# Editing a nanobody against a Pseudomonas DUF4224 protein

The target was a DUF4224 domain-containing protein from Pseudomonas.

Target sequence: MIFLTEEELRAVSGKQKPSAQLRWLIAEKVPHMVGGDGKPKVLREKVLERLTGEQHTRPEPKLRLAS

Starting nanobody, numbered sequentially along the chain: QVQLVESGGGLVQAGDSLRLSCAASGRTFSDYHYGWFRQALGKEREFVAVIFRGVDLTYYTDSVKGRFTISRDNAKNTVYLQMNSLKPEDTAVYYCARIEAGIAIRRVYGHPGTYWGQGTQVTVSS

Computed backbone of the complex, before any changes:
């Protein structure tokens, strides 16, 4: 439910412009949305999980597209 | 050129605490992310914790969440790992790493822009 702030996304991606951030998110396969202002929106937890490669303990069946 | 020197390791009992330090030499300490990684005997080096440059953002591997805290002191060019409630499975050589922004943490192994310390041994007896 918590999105990265613009500053946090710049820090994590090393990219200053939204277009570069979007390309980086696509390249790293980070789930994201594009807001009405054209800027990327990424959930904090999803970005950090993807960047670190953390695997969750599997308590339940997986339902959808990822992996 | 940067040098990273870890310290604070040792032999402790389960349930004890330790604080690791990573002193970074050179310039531009604040321009980089820093991470702690560990390698147990016979296993691959694994991610433990990261602190990102320029923002108040940290992240941890699941097995240490709630027990370990990464922090930094920019005045001392030092990164810390506070390790509480230690378990025998935490036994490993702990490495500090300097990480370029934009490099995914999972890709740092072997990346030419990543610098590693020589490690400090933490041994937790049961």

Every structure and effect described here was predicted by computer, and none was measured at the bench.

## Trial 1: H33N/A104S

In the nanobody's CDR1, H33 hydrogen-bonded to the backbone of target A11, while A104 in CDR3 rested against target L51. The double edit ranked worse than the start. The pose shifted and N33 found no lasting partner, although S104 stayed against L51 and hydrogen-bonded to its backbone. Either edit could have caused the loss.

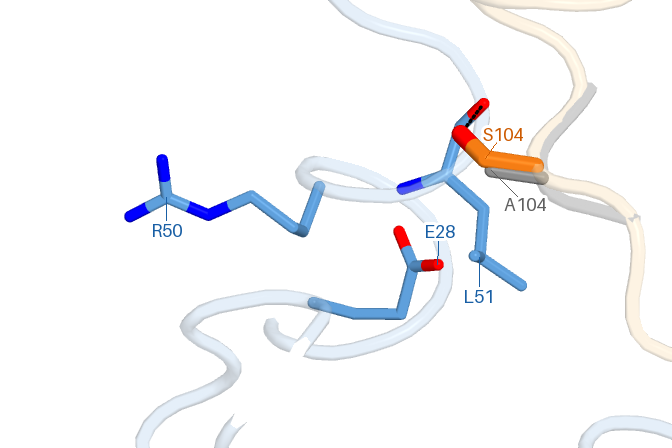
A104S near target E28, R50 and L51, with the old side chain gray, the new one orange and target residues blue. Only one of the repeated predictions is pictured each time, with dashes for its possible hydrogen bonds; a bond that most other predictions lack is treated as absent in the text.

## Trial 2: I103V

I103, in CDR3, had no consistent contact with the target. Shortening it to valine brought a predicted gain, and this became the working design. V103 made no lasting contact either, and the bond from H33 to target A11 disappeared, so the contacts did not explain the improvement.

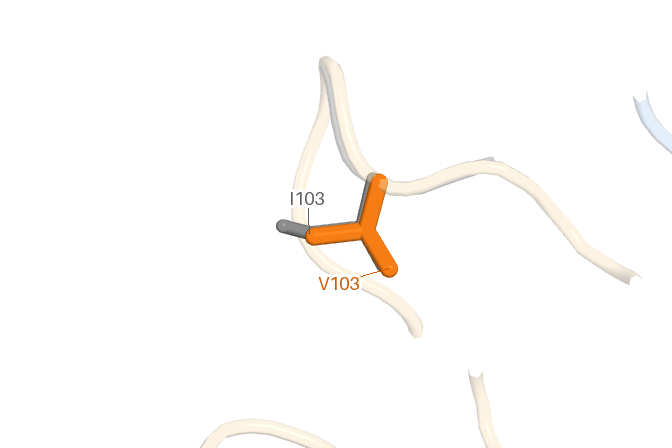
I103V, with no target residue near enough to draw.

## Trial 3: I105A/R106L

Both CDR3 residues made main-chain hydrogen bonds with target L51 and lay against L51 and T52. R106 also touched target G53, formed a salt bridge with E28 and bonded to the backbone of R50, close to that residue's positive charge. The predicted loss was large. In a shifted pose, A105 only grazed target R50 and L51, and L106 lay against G53 and E54. Losing the polar network probably loosened the loop.

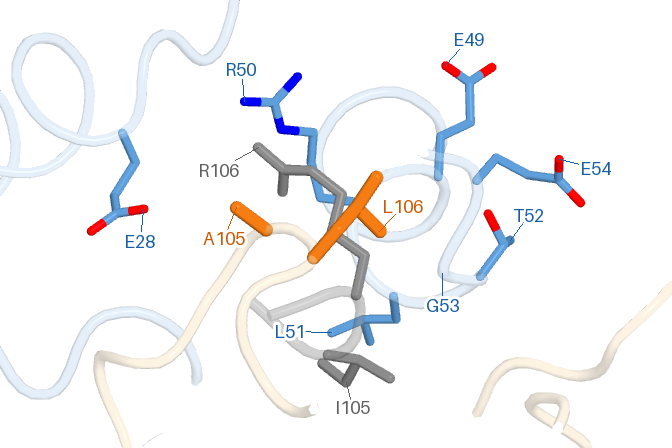
I105A/R106L near target E28 and E49 through E54, with the old binder overlaid on the new pose.

## Trial 4: A104L/R106G

A104 touched target L51, and R106 linked the loop to target E28, R50 and L51. This pair ranked far worse. L104 reached target W24 and R50, but G106 held no contact, I105 lost its main-chain bond, and Y59 in CDR2 left target E49 and E54. Glycine may have made the loop too flexible.

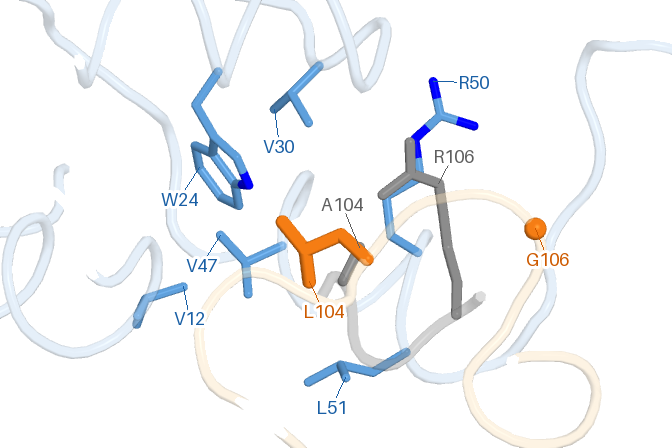
A104L/R106G near target W24, R50 and L51, with the old binder overlaid on the new pose.

## Trial 5: H33Y/A104L

By now H33 only brushed target A11 and V12, while A104 still sat against L51. The variant outperformed the working design in silico, and both edits were kept. Y33 and L104 both met target L51, with L104 also reaching E28. In CDR2, F52 gained target A11 and L51, and L57 gained E8. R106 gave up its salt bridge and hydrogen bonds, so fuller hydrophobic packing around L51 apparently outweighed them. This trial alone could not divide the credit.

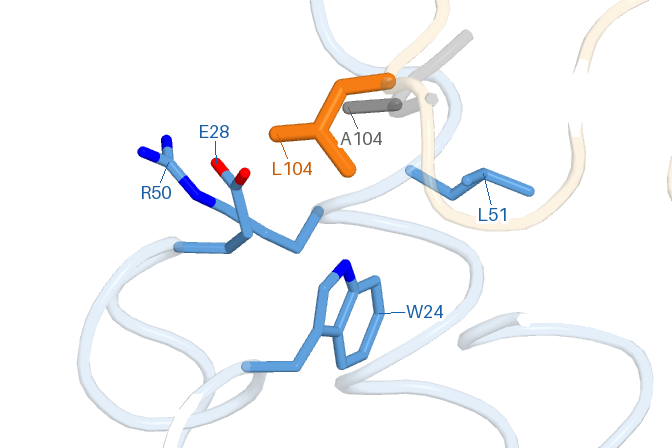
A104L among target W24, E28, R50 and L51.

## Trial 6: F52A/V55I

In CDR2, F52 covered target A11, V12 and L51, and V55 leaned on E7 and E8. The edits were expected to hurt badly. The nanobody could no longer be placed reliably, leaving no new contacts to interpret. Stripping an aromatic ring from a hydrophobic patch was a plausible cause, though V55I may have contributed.

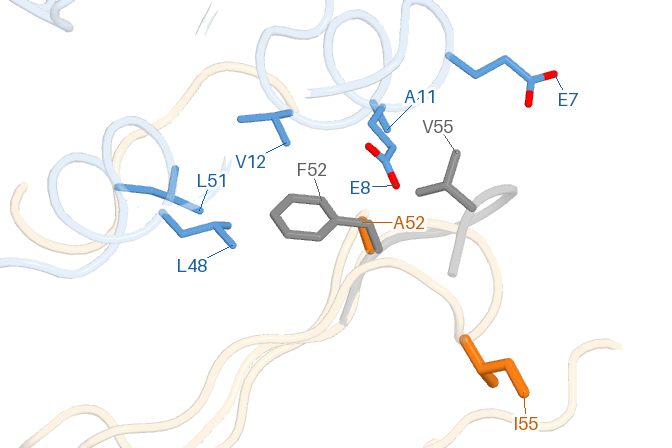
F52A/V55I overlaid on the earlier pose, near target E7, E8, A11, V12, L48 and L51.

## Trial 7: Y109F

Y109 in CDR3 had no regular partner on the target. Without its hydroxyl, the design was predicted to bind worse. F109 was likewise unengaged, but Y33 lost contact with target L51. The effect may have been indirect, through the shape of the loop.

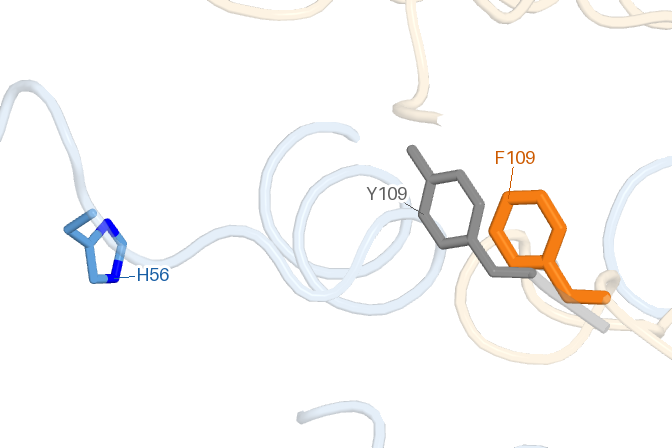
Y109F with target H56.

## Trial 8: R106L

At this stage R106 merely sat near the like charge of target R50. Leucine left the ranking essentially unchanged and was not adopted. L106 just skimmed R50, suggesting that the arginine mattered little once its earlier bonds had gone.

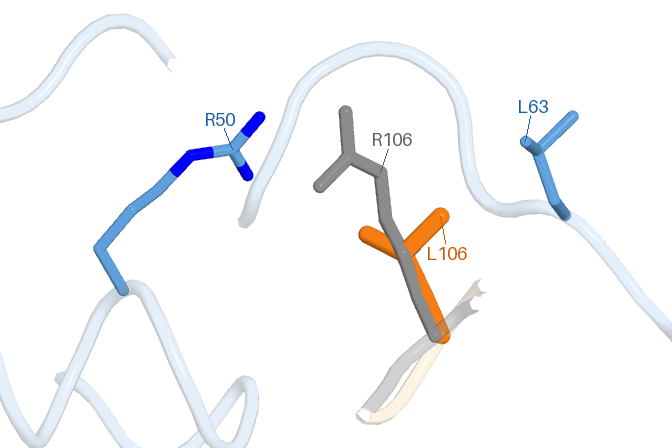
R106L near target R50 and L63, with the old binder overlaid on the new pose.

## Trial 9: L104G

L104 lay against target E28 and L51. Removing its side chain produced a large predicted loss. G104 scarcely reached L51, while Y33 lost target L51 and F52 lost A11. The leucine seemed to support the surrounding packing as well as supplying its own.

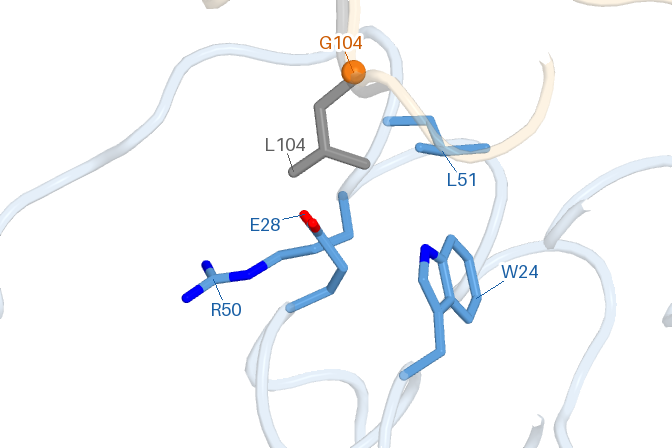
L104G among target W24, E28, R50 and L51.

## Trial 10: V108A

V108, in CDR3, made no persistent contact with the target. Alanine ranked better and was carried into the working design. A108 had no partner either, and I105 stopped packing against target L51, so the contacts offered no reason for the gain.

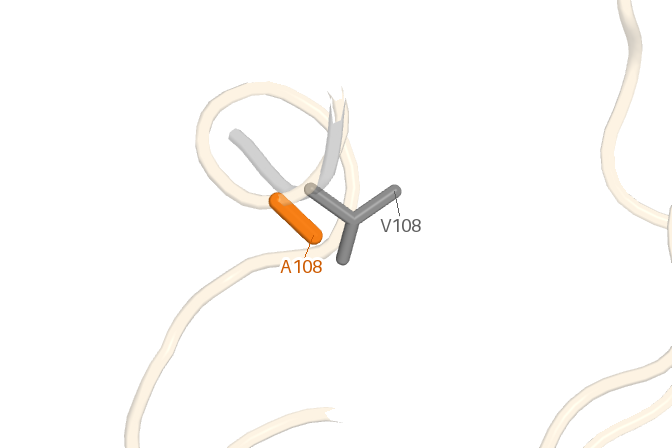
V108A, with no target residue close enough to show.

## Trial 11: L104Y

In the new working design, L104 nestled against target E28, R50 and L51. Tyrosine underperformed severely in silico. No trustworthy binding pose emerged, perhaps because the long, rigid ring could not fit where leucine had.

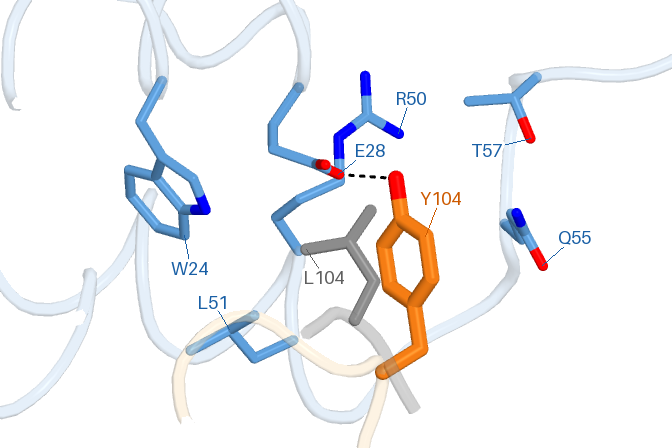
L104Y with target W24, E28, R50, L51, Q55 and T57.

## Trial 12: G102F

G102 in CDR3 used its backbone to hydrogen-bond with target W24 and the main chain of V12. With phenylalanine there, the nanobody was predicted to bind far worse. Its placement became uncertain; such a close backbone approach probably left no room for a ring.

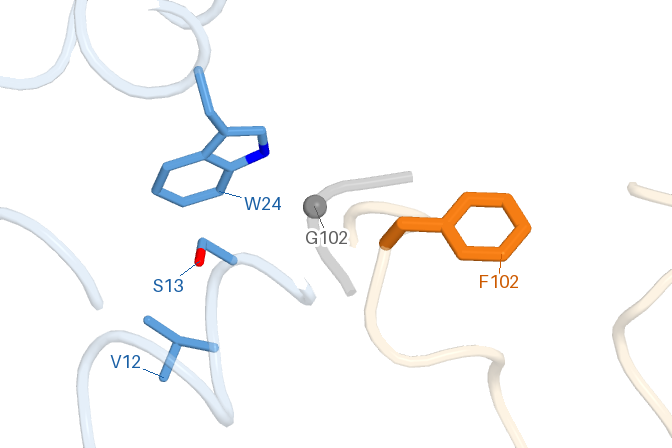
G102F beside target V12, S13 and W24.

## Trial 13: D56R/L104D

D56 in CDR2 lightly touched target E8, and L104 contacted target E28, R50 and L51. Together the edits ranked far worse, and the prediction settled on no dependable pose. Aspartate at 104 would have traded hydrophobic packing for a negative charge beside E28, a likely penalty, although D56R was never tested alone.

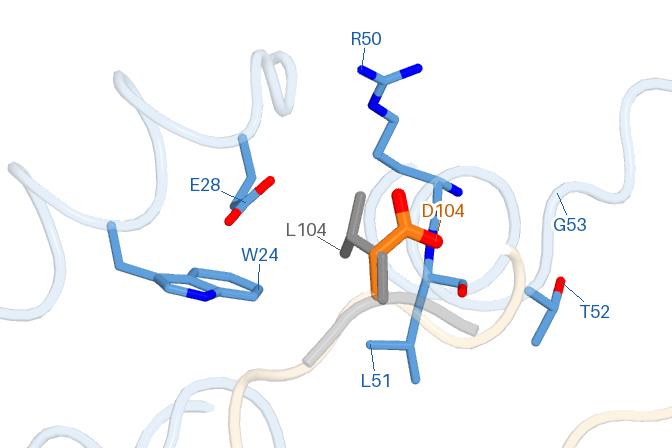
L104D overlaid on the earlier pose, near target W24, E28 and R50 through G53.

## Trial 14: G102A/L104R

G102 bonded to target V12 and W24, while L104 occupied the space by E28, R50 and L51. A heavy predicted loss followed, with the complex too uncertain to read contacts from. Even a methyl group might have crowded position 102, or arginine might have suited target L51 and R50 poorly despite the nearby E28.

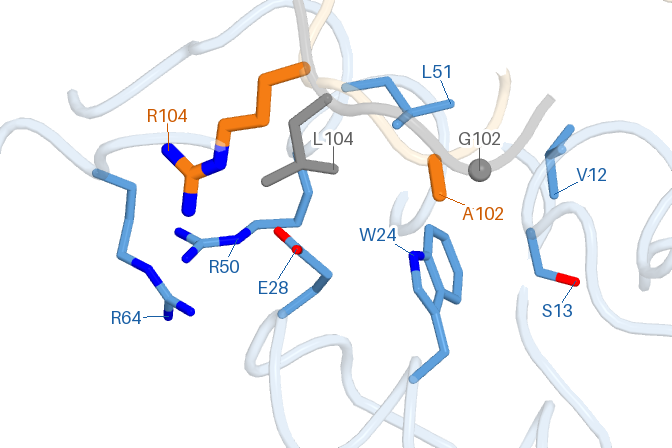
G102A/L104R with target V12, S13, W24, E28, R50 and L51.

## Trial 15: L104S

This edit replaced the leucine lying against target E28, R50 and L51 with a small polar residue. It was expected to hurt. S104 retained only L51, while F52 lost target A11 and L57 lost E8. As with glycine, less bulk here appeared to loosen CDR2 as well.

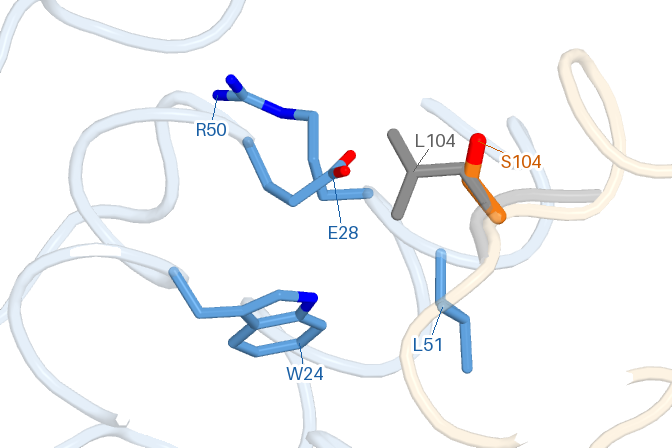
L104S among target W24, E28, R50 and L51.

## Trial 16: R106K

R106 still lay near the positive charge of target R50. Lysine made no appreciable predicted difference, so arginine stayed. K106 kept the same charge by the same neighbor, consistent with a side chain that contributed little.

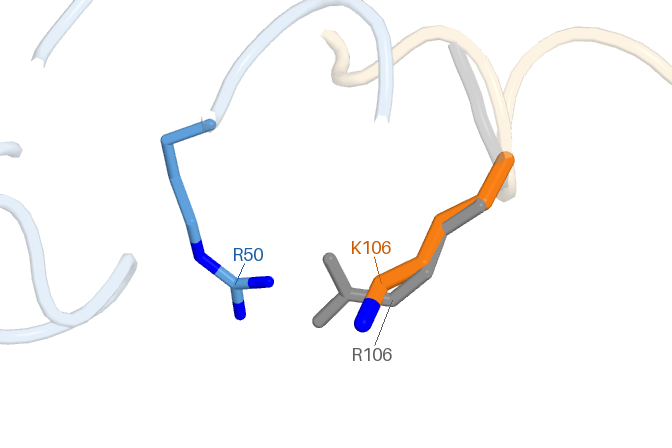
R106K beside target R50.

## Trial 17: A101P/A108L

In CDR3, A101 skimmed target A11 through G14, and A108 had no stable contact. The variant ranked far worse. P101 made the same light contacts and L108 found no partner. I105 regained its packing on target L51, but Y33, F52 and Y59 lost theirs on L51, A11 and E45, respectively. Proline's constrained backbone or the renewed bulk at 108 may have reshaped the loop.

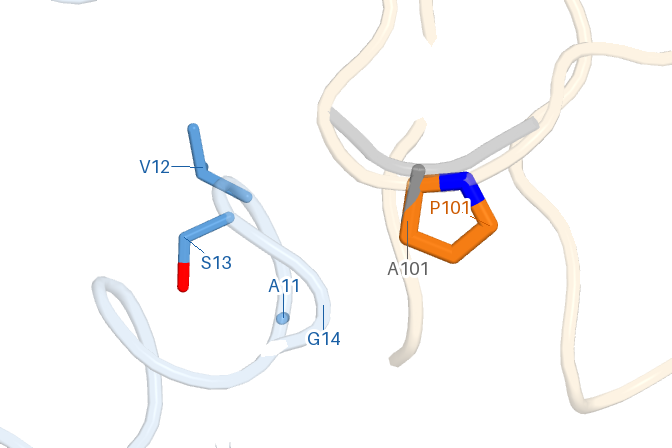
A101P near target A11, V12, S13 and G14, with the old binder overlaid on the new pose.

## Trial 18: L104A/R106Y

L104 pressed against target E28, R50 and L51, with R106 close to R50. The pair underperformed by a wide margin in silico. A104 kept only L51, and Y106 made glancing contact with target R50, L51 and G53. Y33 lost target L51, L57 lost E8, and framework residue F47 lost E54. The result fitted the cost of other small residues at 104, though tyrosine may have added to it.

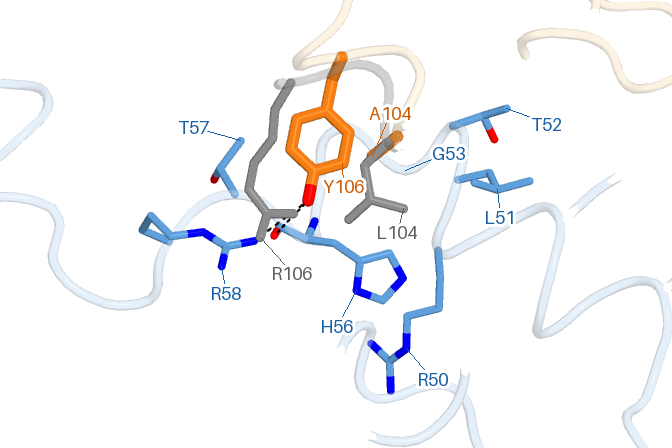
L104A/R106Y near target R50 through G53 and H56 through R58.

## The final design

The best design came from trial 10. It carried H33Y/I103V/A104L/V108A, ranked far better than the start and had a confidently predicted interface.

Final sequence: QVQLVESGGGLVQAGDSLRLSCAASGRTFSDYYYGWFRQALGKEREFVAVIFRGVDLTYYTDSVKGRFTISRDNAKNTVYLQMNSLKPEDTAVYYCARIEAGVLIRRAYGHPGTYWGQGTQVTVSS

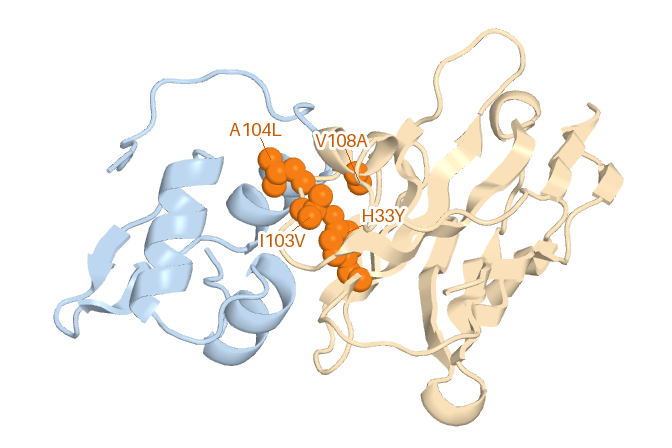
The final complex, with the target pale blue, the binder pale orange and side chains that differ from the start as orange spheres.

## What this target wants from a binder

The predictions favored hydrophobic cover for the target's helices, especially around L51: aromatic residues at binder positions 33 and 52, and leucine at 104, where glycine, serine and tyrosine each ranked worse. Binder V55, L57, Y59 and F47 extended that cover toward target E7, E8, L48 and T52.

Polar contacts completed the modelled interface. Binder G102 made backbone bonds to target V12 and W24, and I105 to L51. Binder R107 paired with target E28, while Y59 and T61 hydrogen-bonded to E45 and E54, although these three were never edited. Off the interface, the smaller V103 and A108 were preferred, as was tyrosine over phenylalanine at 109. Position 106 accepted leucine or lysine once Y33 and L104 were present.

The predictions argued against bulk at 102 and against shrinking 104 or giving it a tyrosine ring. Paired edits also cautioned, less directly, against charge at 104, proline at 101, glycine at 106 and trimming F52 or I105.